# Swaps in a nanobody against a Patescibacteria protein

The surface covered by this nanobody was built largely from loops, with some helix and strand, and it mixed nonpolar side chains with acidic ones. It belonged to an S-adenosyl-L-methionine hydroxide adenosyltransferase C-terminal domain-containing protein from the Patescibacteria group.

Target sequence, possibly a single domain of the protein: MFVTIITDCRDSNETARQTTRASVLFPNANISLIGVGNFNEIEAAGNLIDTLDGATGGDGVIMVNAAPRHGSGKNYPNGTPFGYFKYANKTIVATIAGQTLSLAKKFGLIDELFVTDLPTVIDTFVKKGKFEADAQNRTVLTQFRSFEYMPFLAKWIHDGEEVPSEIMSLDDIPEAPKTVWWVDNFGNVKTTLLPAEIGFEAGKQIETKFGTFTCYDRLKDVPEGGHGMTIGSSGYQNKRFVEITVQGKSAAKEFNLSSGVELM

Starting nanobody (VHH, 118 residues): QVQLQESGGGLVQPGGSLRLSCAASGFILGLLSMSWVRQAPGEGREWVSSISPIEGKTYYADSVKGRFTIARDNVKNTLYLLMDSLKSDDTAVYYCARVYRKGKYDSWGQGTQVTVSS

All structures and outcomes here were computed, by predicting each complex and assessing its interface, and none was measured. Residues were numbered sequentially along each chain, without an antibody numbering scheme. Each trial was made on the working design, the best one so far, and compared with it.

## 1. S52T

Binder S52, in CDR2, had no consistent contact with the target. The swap S52T was predicted to be neutral, and the working design stayed as it was. T52 made no lasting contact either, so its extra methyl group probably had little to act on.

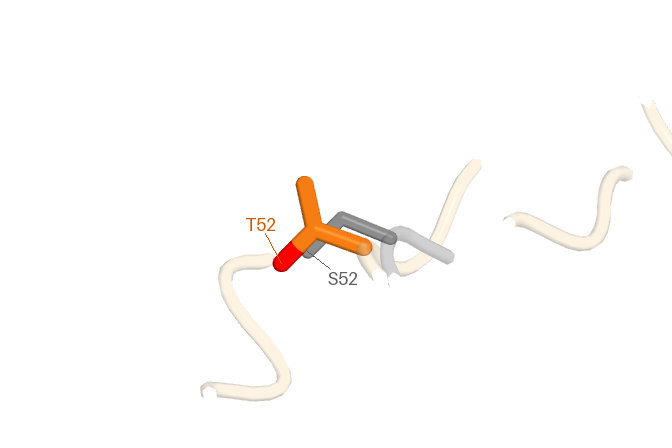
The S52T swap, with the old side chain gray and the new one orange; target residues, blue in other close-ups, are too distant to be drawn. Dashes in these pictures mark polar contacts in a single prediction; a bond that most other predictions lack is treated as absent in the text.

## 2. L31W and L32K

Both swaps fell in CDR1, where L31 rested against target P81 and V115, and L32 against target E166. The pair was predicted to weaken binding and was dropped.

The variant could not be placed reliably on the target, leaving its contacts unknown. Tryptophan may have been too bulky for the nonpolar patch, or lysine a poor replacement for leucine despite the nearby acid. The trial did not separate these possibilities.

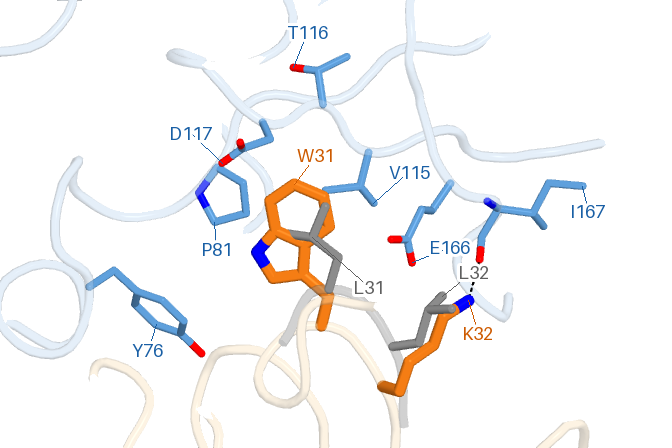
L31W and L32K, with target residues including P81, V115 and E166.

## 3. L31M and P53G

L31M changed the CDR1 leucine lying on target P81 and V115, while P53G removed the CDR2 proline lying on target M168 and D172. Predicted affinity was much lower, and neither swap was kept.

No dependable model of the complex emerged. Methionine is more flexible than leucine, and glycine frees a backbone that proline restrains, so either could have loosened the fit.

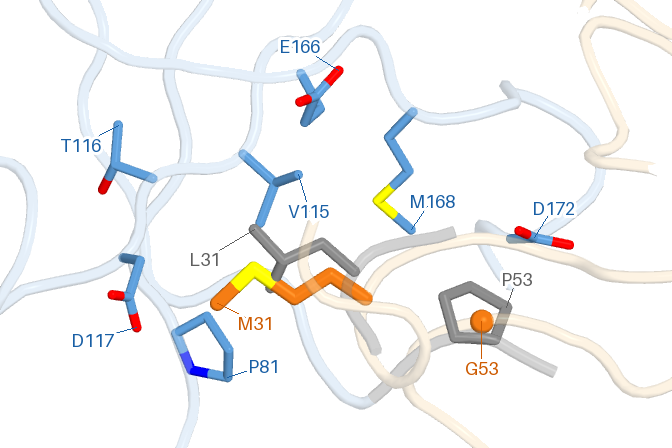
L31M and P53G, with target residues including P81, V115, M168 and D172.

## 4. P53A and K57I

These swaps were both in CDR2. P53 touched target M168 and D172, whereas K57 had no regular partner on the target. Together they were predicted to leave binding about the same, and they were not carried forward.

A53 retained the proline's contacts, I57 stayed out of the interface, and binder S33 gained a hydrogen bond to target D172. A small nonpolar side chain seemed able to stand in for proline, although the added bond brought no evident net gain.

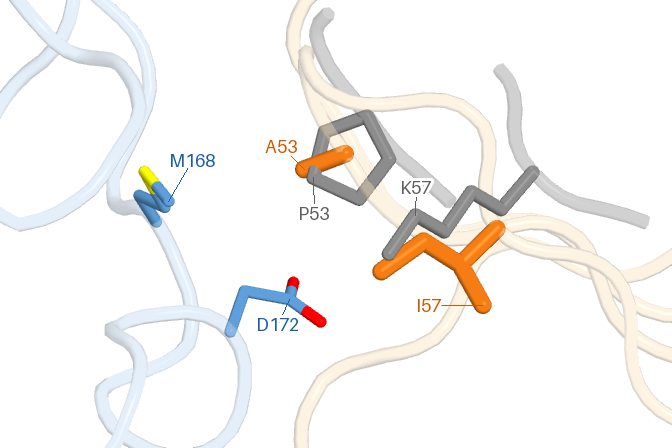
P53A and K57I, shown with target M168 and D172.

## 5. I28H

In CDR1, I28 lay against target D117. With I28H, predicted affinity was essentially unchanged, so isoleucine stayed.

H28 still leaned on D117 and also formed a hydrogen bond with it. Polar groups give up bonds to water when they pair, which may explain why this one offered no advantage.

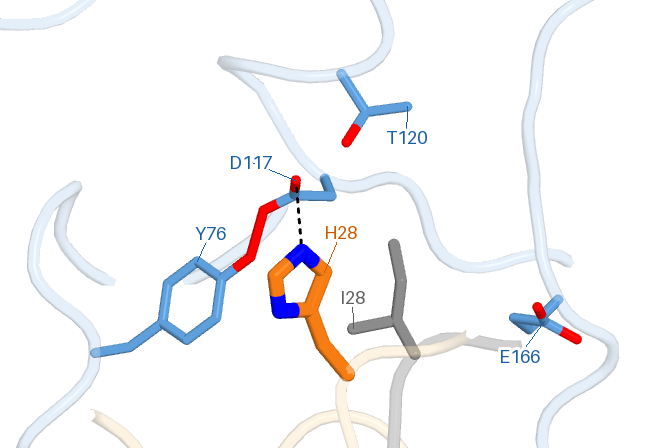
I28H beside target Y76, D117, T120 and E166.

## 6. P53Q

P53Q put a longer, polar side chain where the CDR2 proline met target M168 and D172. This variant was predicted to bind much more weakly and was set aside.

Its bound arrangement was uncertain. Since alanine had been tolerated in trial 4, the likely problem was glutamine's size or polarity, more than the loss of the proline ring.

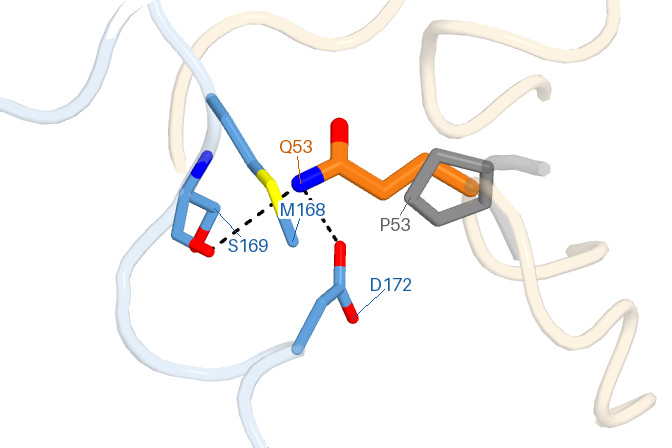
P53Q beside target M168, S169 and D172.

## 7. E55Q and R98Y

E55 in CDR2 touched target S72, and R98 in CDR3 formed a salt bridge with target E166. Swapping them for glutamine and tyrosine was predicted to impair binding severely, and both original residues stayed.

The new contacts could not be read with confidence. Tyrosine lacks the positive charge needed for the salt bridge, a plausible cost, but E55Q also removed a charge and could have contributed.

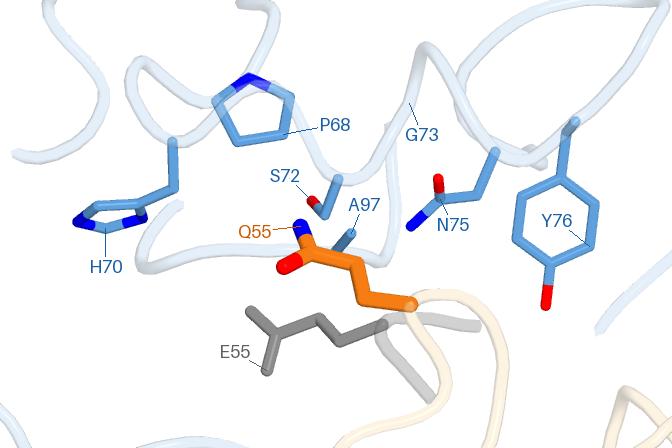
E55Q, with the variant laid onto the earlier design's pose near target residues including H70, S72 and Y76.

## 8. I28E

I28E placed an acid at the CDR1 position that touched target D117. It was predicted to be strongly deleterious and was discarded.

The prediction gave no trustworthy binding geometry. Repulsion from target D117, and perhaps nearby E166, was a reasonable inference, because histidine had shown that a polar residue could be accommodated here.

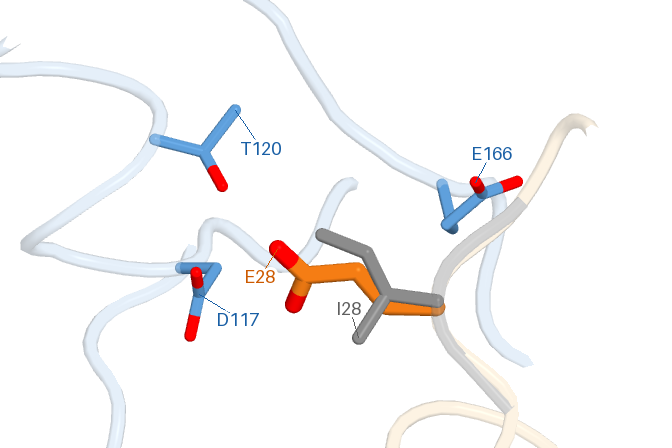
I28E, with the variant overlaid on the earlier design's pose beside target D117, T120 and E166.

## 9. E55L

The CDR2 glutamate that contacted target S72 was swapped for leucine, with no other change. Predicted affinity was far lower, so E55 remained.

The variant had no well-defined placement. The glutamate's modest contact did not explain so large an effect, though a nonpolar side chain may have been ill suited to the polar surroundings of S72.

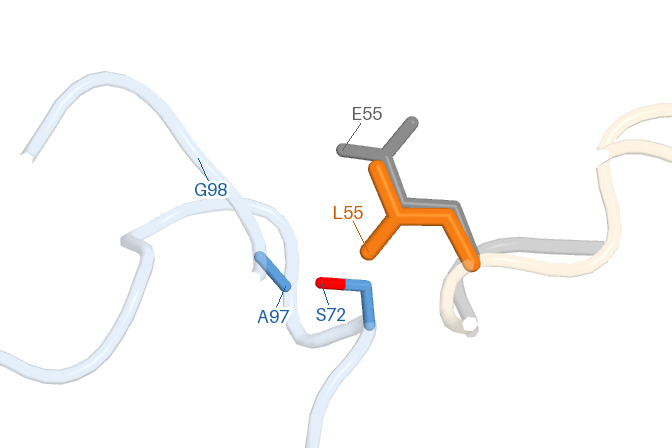
E55L, with the variant superimposed on the earlier design's pose near target S72, A97 and G98.

## 10. F27N and E55S

F27 in CDR1 only grazed target E166, while E55 in CDR2 sat against target S72. Introducing asparagine and serine at these positions was predicted to weaken binding greatly, and the pair was dropped.

No reliable contacts could be assigned. Every replacement of E55 so far had accompanied a large loss, suggesting that its charge or shape mattered, but the share due to F27N was unknown.

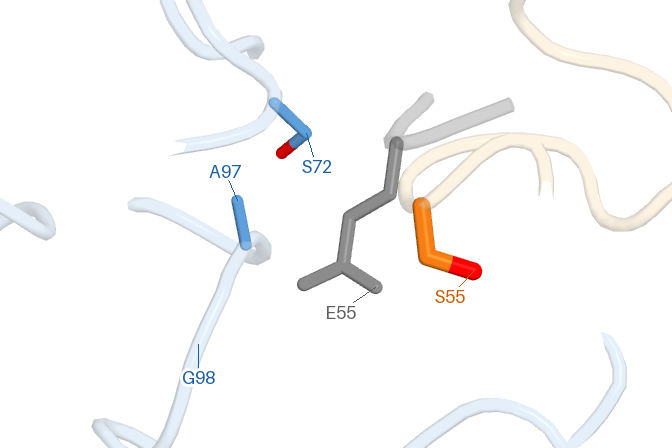
E55S beside target S72, A97 and G98.

## 11. F27L and I54V

F27L changed the CDR1 residue that brushed target E166. I54V shortened a CDR2 side chain nestled among target Y76, P81, I96 and A97, at a position whose backbone also hydrogen-bonded to Y76. The variant was predicted to bind far more weakly and was not kept.

The modelled complex was too uncertain to interpret. Valine is a carbon smaller than isoleucine and may have underfilled this hydrophobic patch, although F27L could not be excluded as a cause.

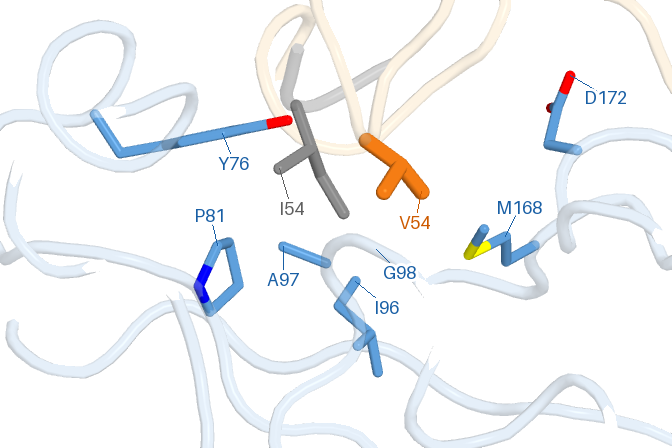
I54V among target residues including Y76, P81, I96 and A97.

## 12. G26L and P53A

G26 in CDR1 made marginal contact with target E166, and P53 in CDR2 rested on target M168 and D172. G26L with P53A was predicted to be highly deleterious, leaving the working design unchanged.

The nanobody's position on the target was unresolved. P53A had been tolerated alongside K57I, so suspicion fell mainly on G26L. Leucine might have crowded the start of CDR1 or prevented a backbone shape open to glycine.

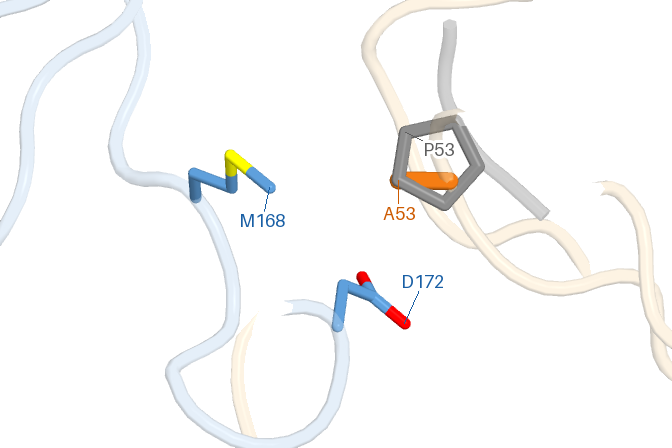
P53A beside target M168 and D172.

## 13. F27K and R101Y

Both original residues touched the target only lightly, F27 of CDR1 at E166 and R101 of CDR3 at S169 and D171. Predicted affinity was lower with F27K and R101Y, and neither was retained.

There was no convincing bound model to inspect. The swaps added a positive charge near one target acid and removed one near another. Any attraction offered by the lysine was apparently too little to offset the pair's costs.

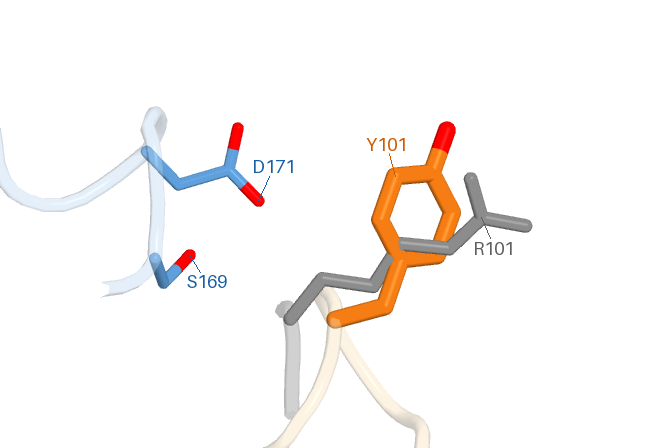
R101Y, with the variant laid onto the earlier design's pose next to target S169 and D171.

## 14. F27T and L32V

Two CDR1 residues were swapped for smaller, beta-branched ones. F27 had skimmed target E166, and L32 had rested against it. The pair was predicted to strengthen binding, and this variant became the working design.

T27 formed a hydrogen bond with E166, V32 preserved the contact made by leucine, and binder L31 now reached E166 as well. A hydroxyl is a more natural partner for a carboxylate than a phenyl ring is, and the smaller side chains may have let the loop settle closer. Neither swap was tested alone, so the credit belonged to the pair.

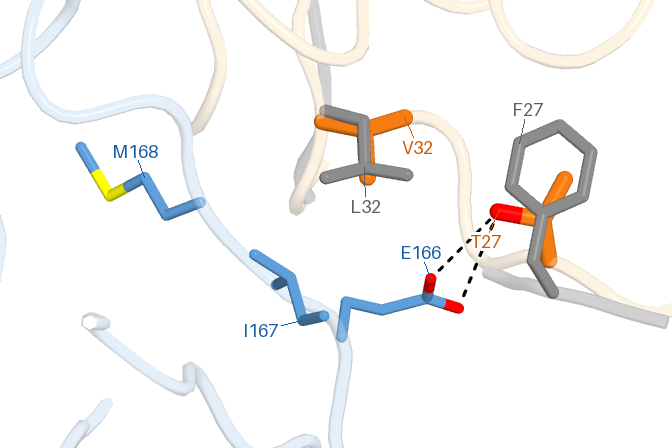
F27T and L32V, shown with target E166, I167 and M168.

## 15. K104V

K104 in CDR3 had no persistent contact with the target. The K104V variant was predicted to bind more tightly, and the swap joined F27T and L32V in the working design.

V104 did not engage the target either, but binder Y100 gained a hydrogen bond to target E112. The benefit was therefore probably indirect, perhaps because valine favored a CDR3 shape that brought the tyrosine into position.

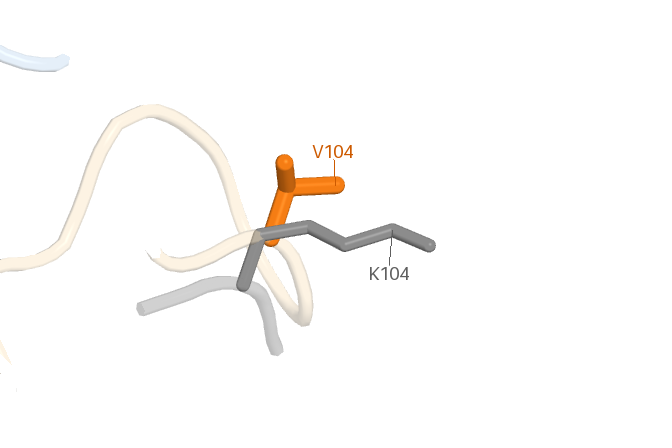
K104V, with no target residue near enough to be drawn.

## 16. I28T

In the working design, I28 of CDR1 lay against target D117 and made a backbone hydrogen bond to target E166. I28T was predicted to impair binding and was not adopted.

T28 kept the backbone bond but lost the contact with D117, while binder L31 picked up one with target T116. Threonine was probably too short to cover D117. That reading fitted the tolerance of histidine, which reached it, while glutamate had the length but an unfavorable charge.

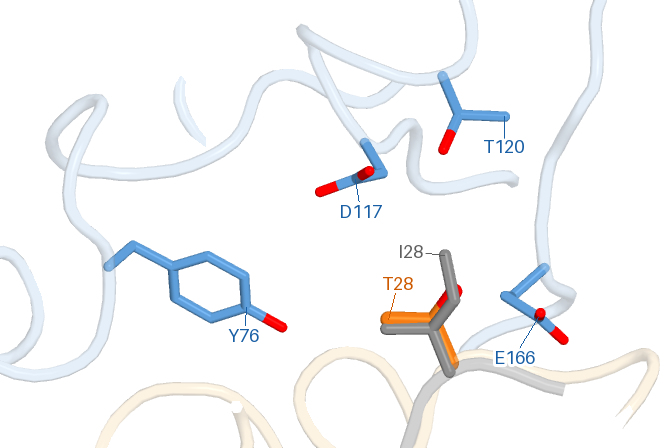
I28T beside target Y76, D117, T120 and E166.

## 17. S52R and R101Y

S52 in CDR2 now lightly touched target D172, and R101 in CDR3 made glancing contacts with target D111, S169, L170 and D171. S52R with R101Y was predicted to weaken binding sharply, and both were dropped.

The variant could not be positioned with any certainty. Arginine may have been too large at a site that had accepted threonine, and R101Y removed a positive charge near target acids. R101Y had now appeared in two unfavorable pairs, but its own effect was never isolated.

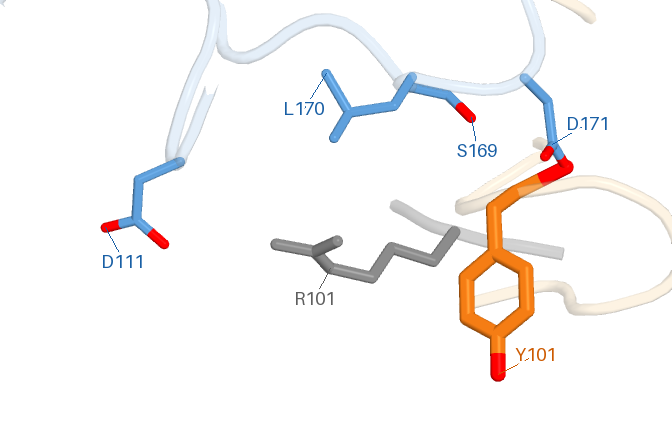
R101Y beside target D111, S169, L170 and D171.

## The resulting design

The best design overall came from trial 15 and carried F27T, L32V and K104V. It was predicted to bind much more tightly than the starting nanobody, and its interface was modelled with moderate confidence.

Final sequence: QVQLQESGGGLVQPGGSLRLSCAASGTILGLVSMSWVRQAPGEGREWVSSISPIEGKTYYADSVKGRFTIARDNVKNTLYLLMDSLKSDDTAVYYCARVYRKGVYDSWGQGTQVTVSS

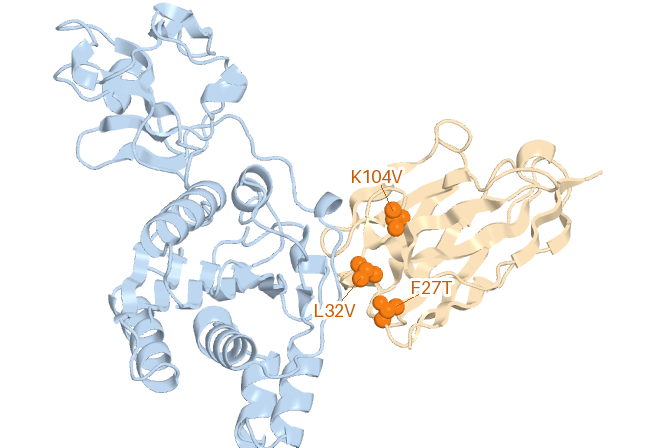
The whole final complex, with the target pale blue, the binder pale orange and the side chains that differ from the start as orange spheres.

## What this target wants from a binder

The predictions favored a binder that gathered around target E166, with a hydrogen bond from T27, a backbone hydrogen bond from I28, a salt bridge from R98 and close contact from L31 and V32. A small hydroxyl side chain at binder position 27 and a compact nonpolar one at 32 were favored as a pair. Position 28 did best with isoleucine or histidine, both able to reach target D117 without bringing a negative charge.

Nonpolar contact came from binder L31, on target Y76, P81 and V115, and binder I54, on target P81 and I96. The predictions favored keeping both aliphatic residues, though each was changed only in a pair. They also favored proline or alanine at binder position 53, against target M168 and D172, and glutamate at 55, beside target S72. In CDR3, Y100 hydrogen-bonded to target E112 and the K102 backbone to target D171, while valine was preferred to lysine at 104 despite having no steady contact of its own.

The clearest things to avoid, each predicted to be deleterious alone, were an acid or a short threonine at binder position 28, glutamine at 53 and leucine at 55. Paired swaps also argued, less firmly, against added bulk at 26, 31 or 52 and against giving up the arginines at 98 and 101.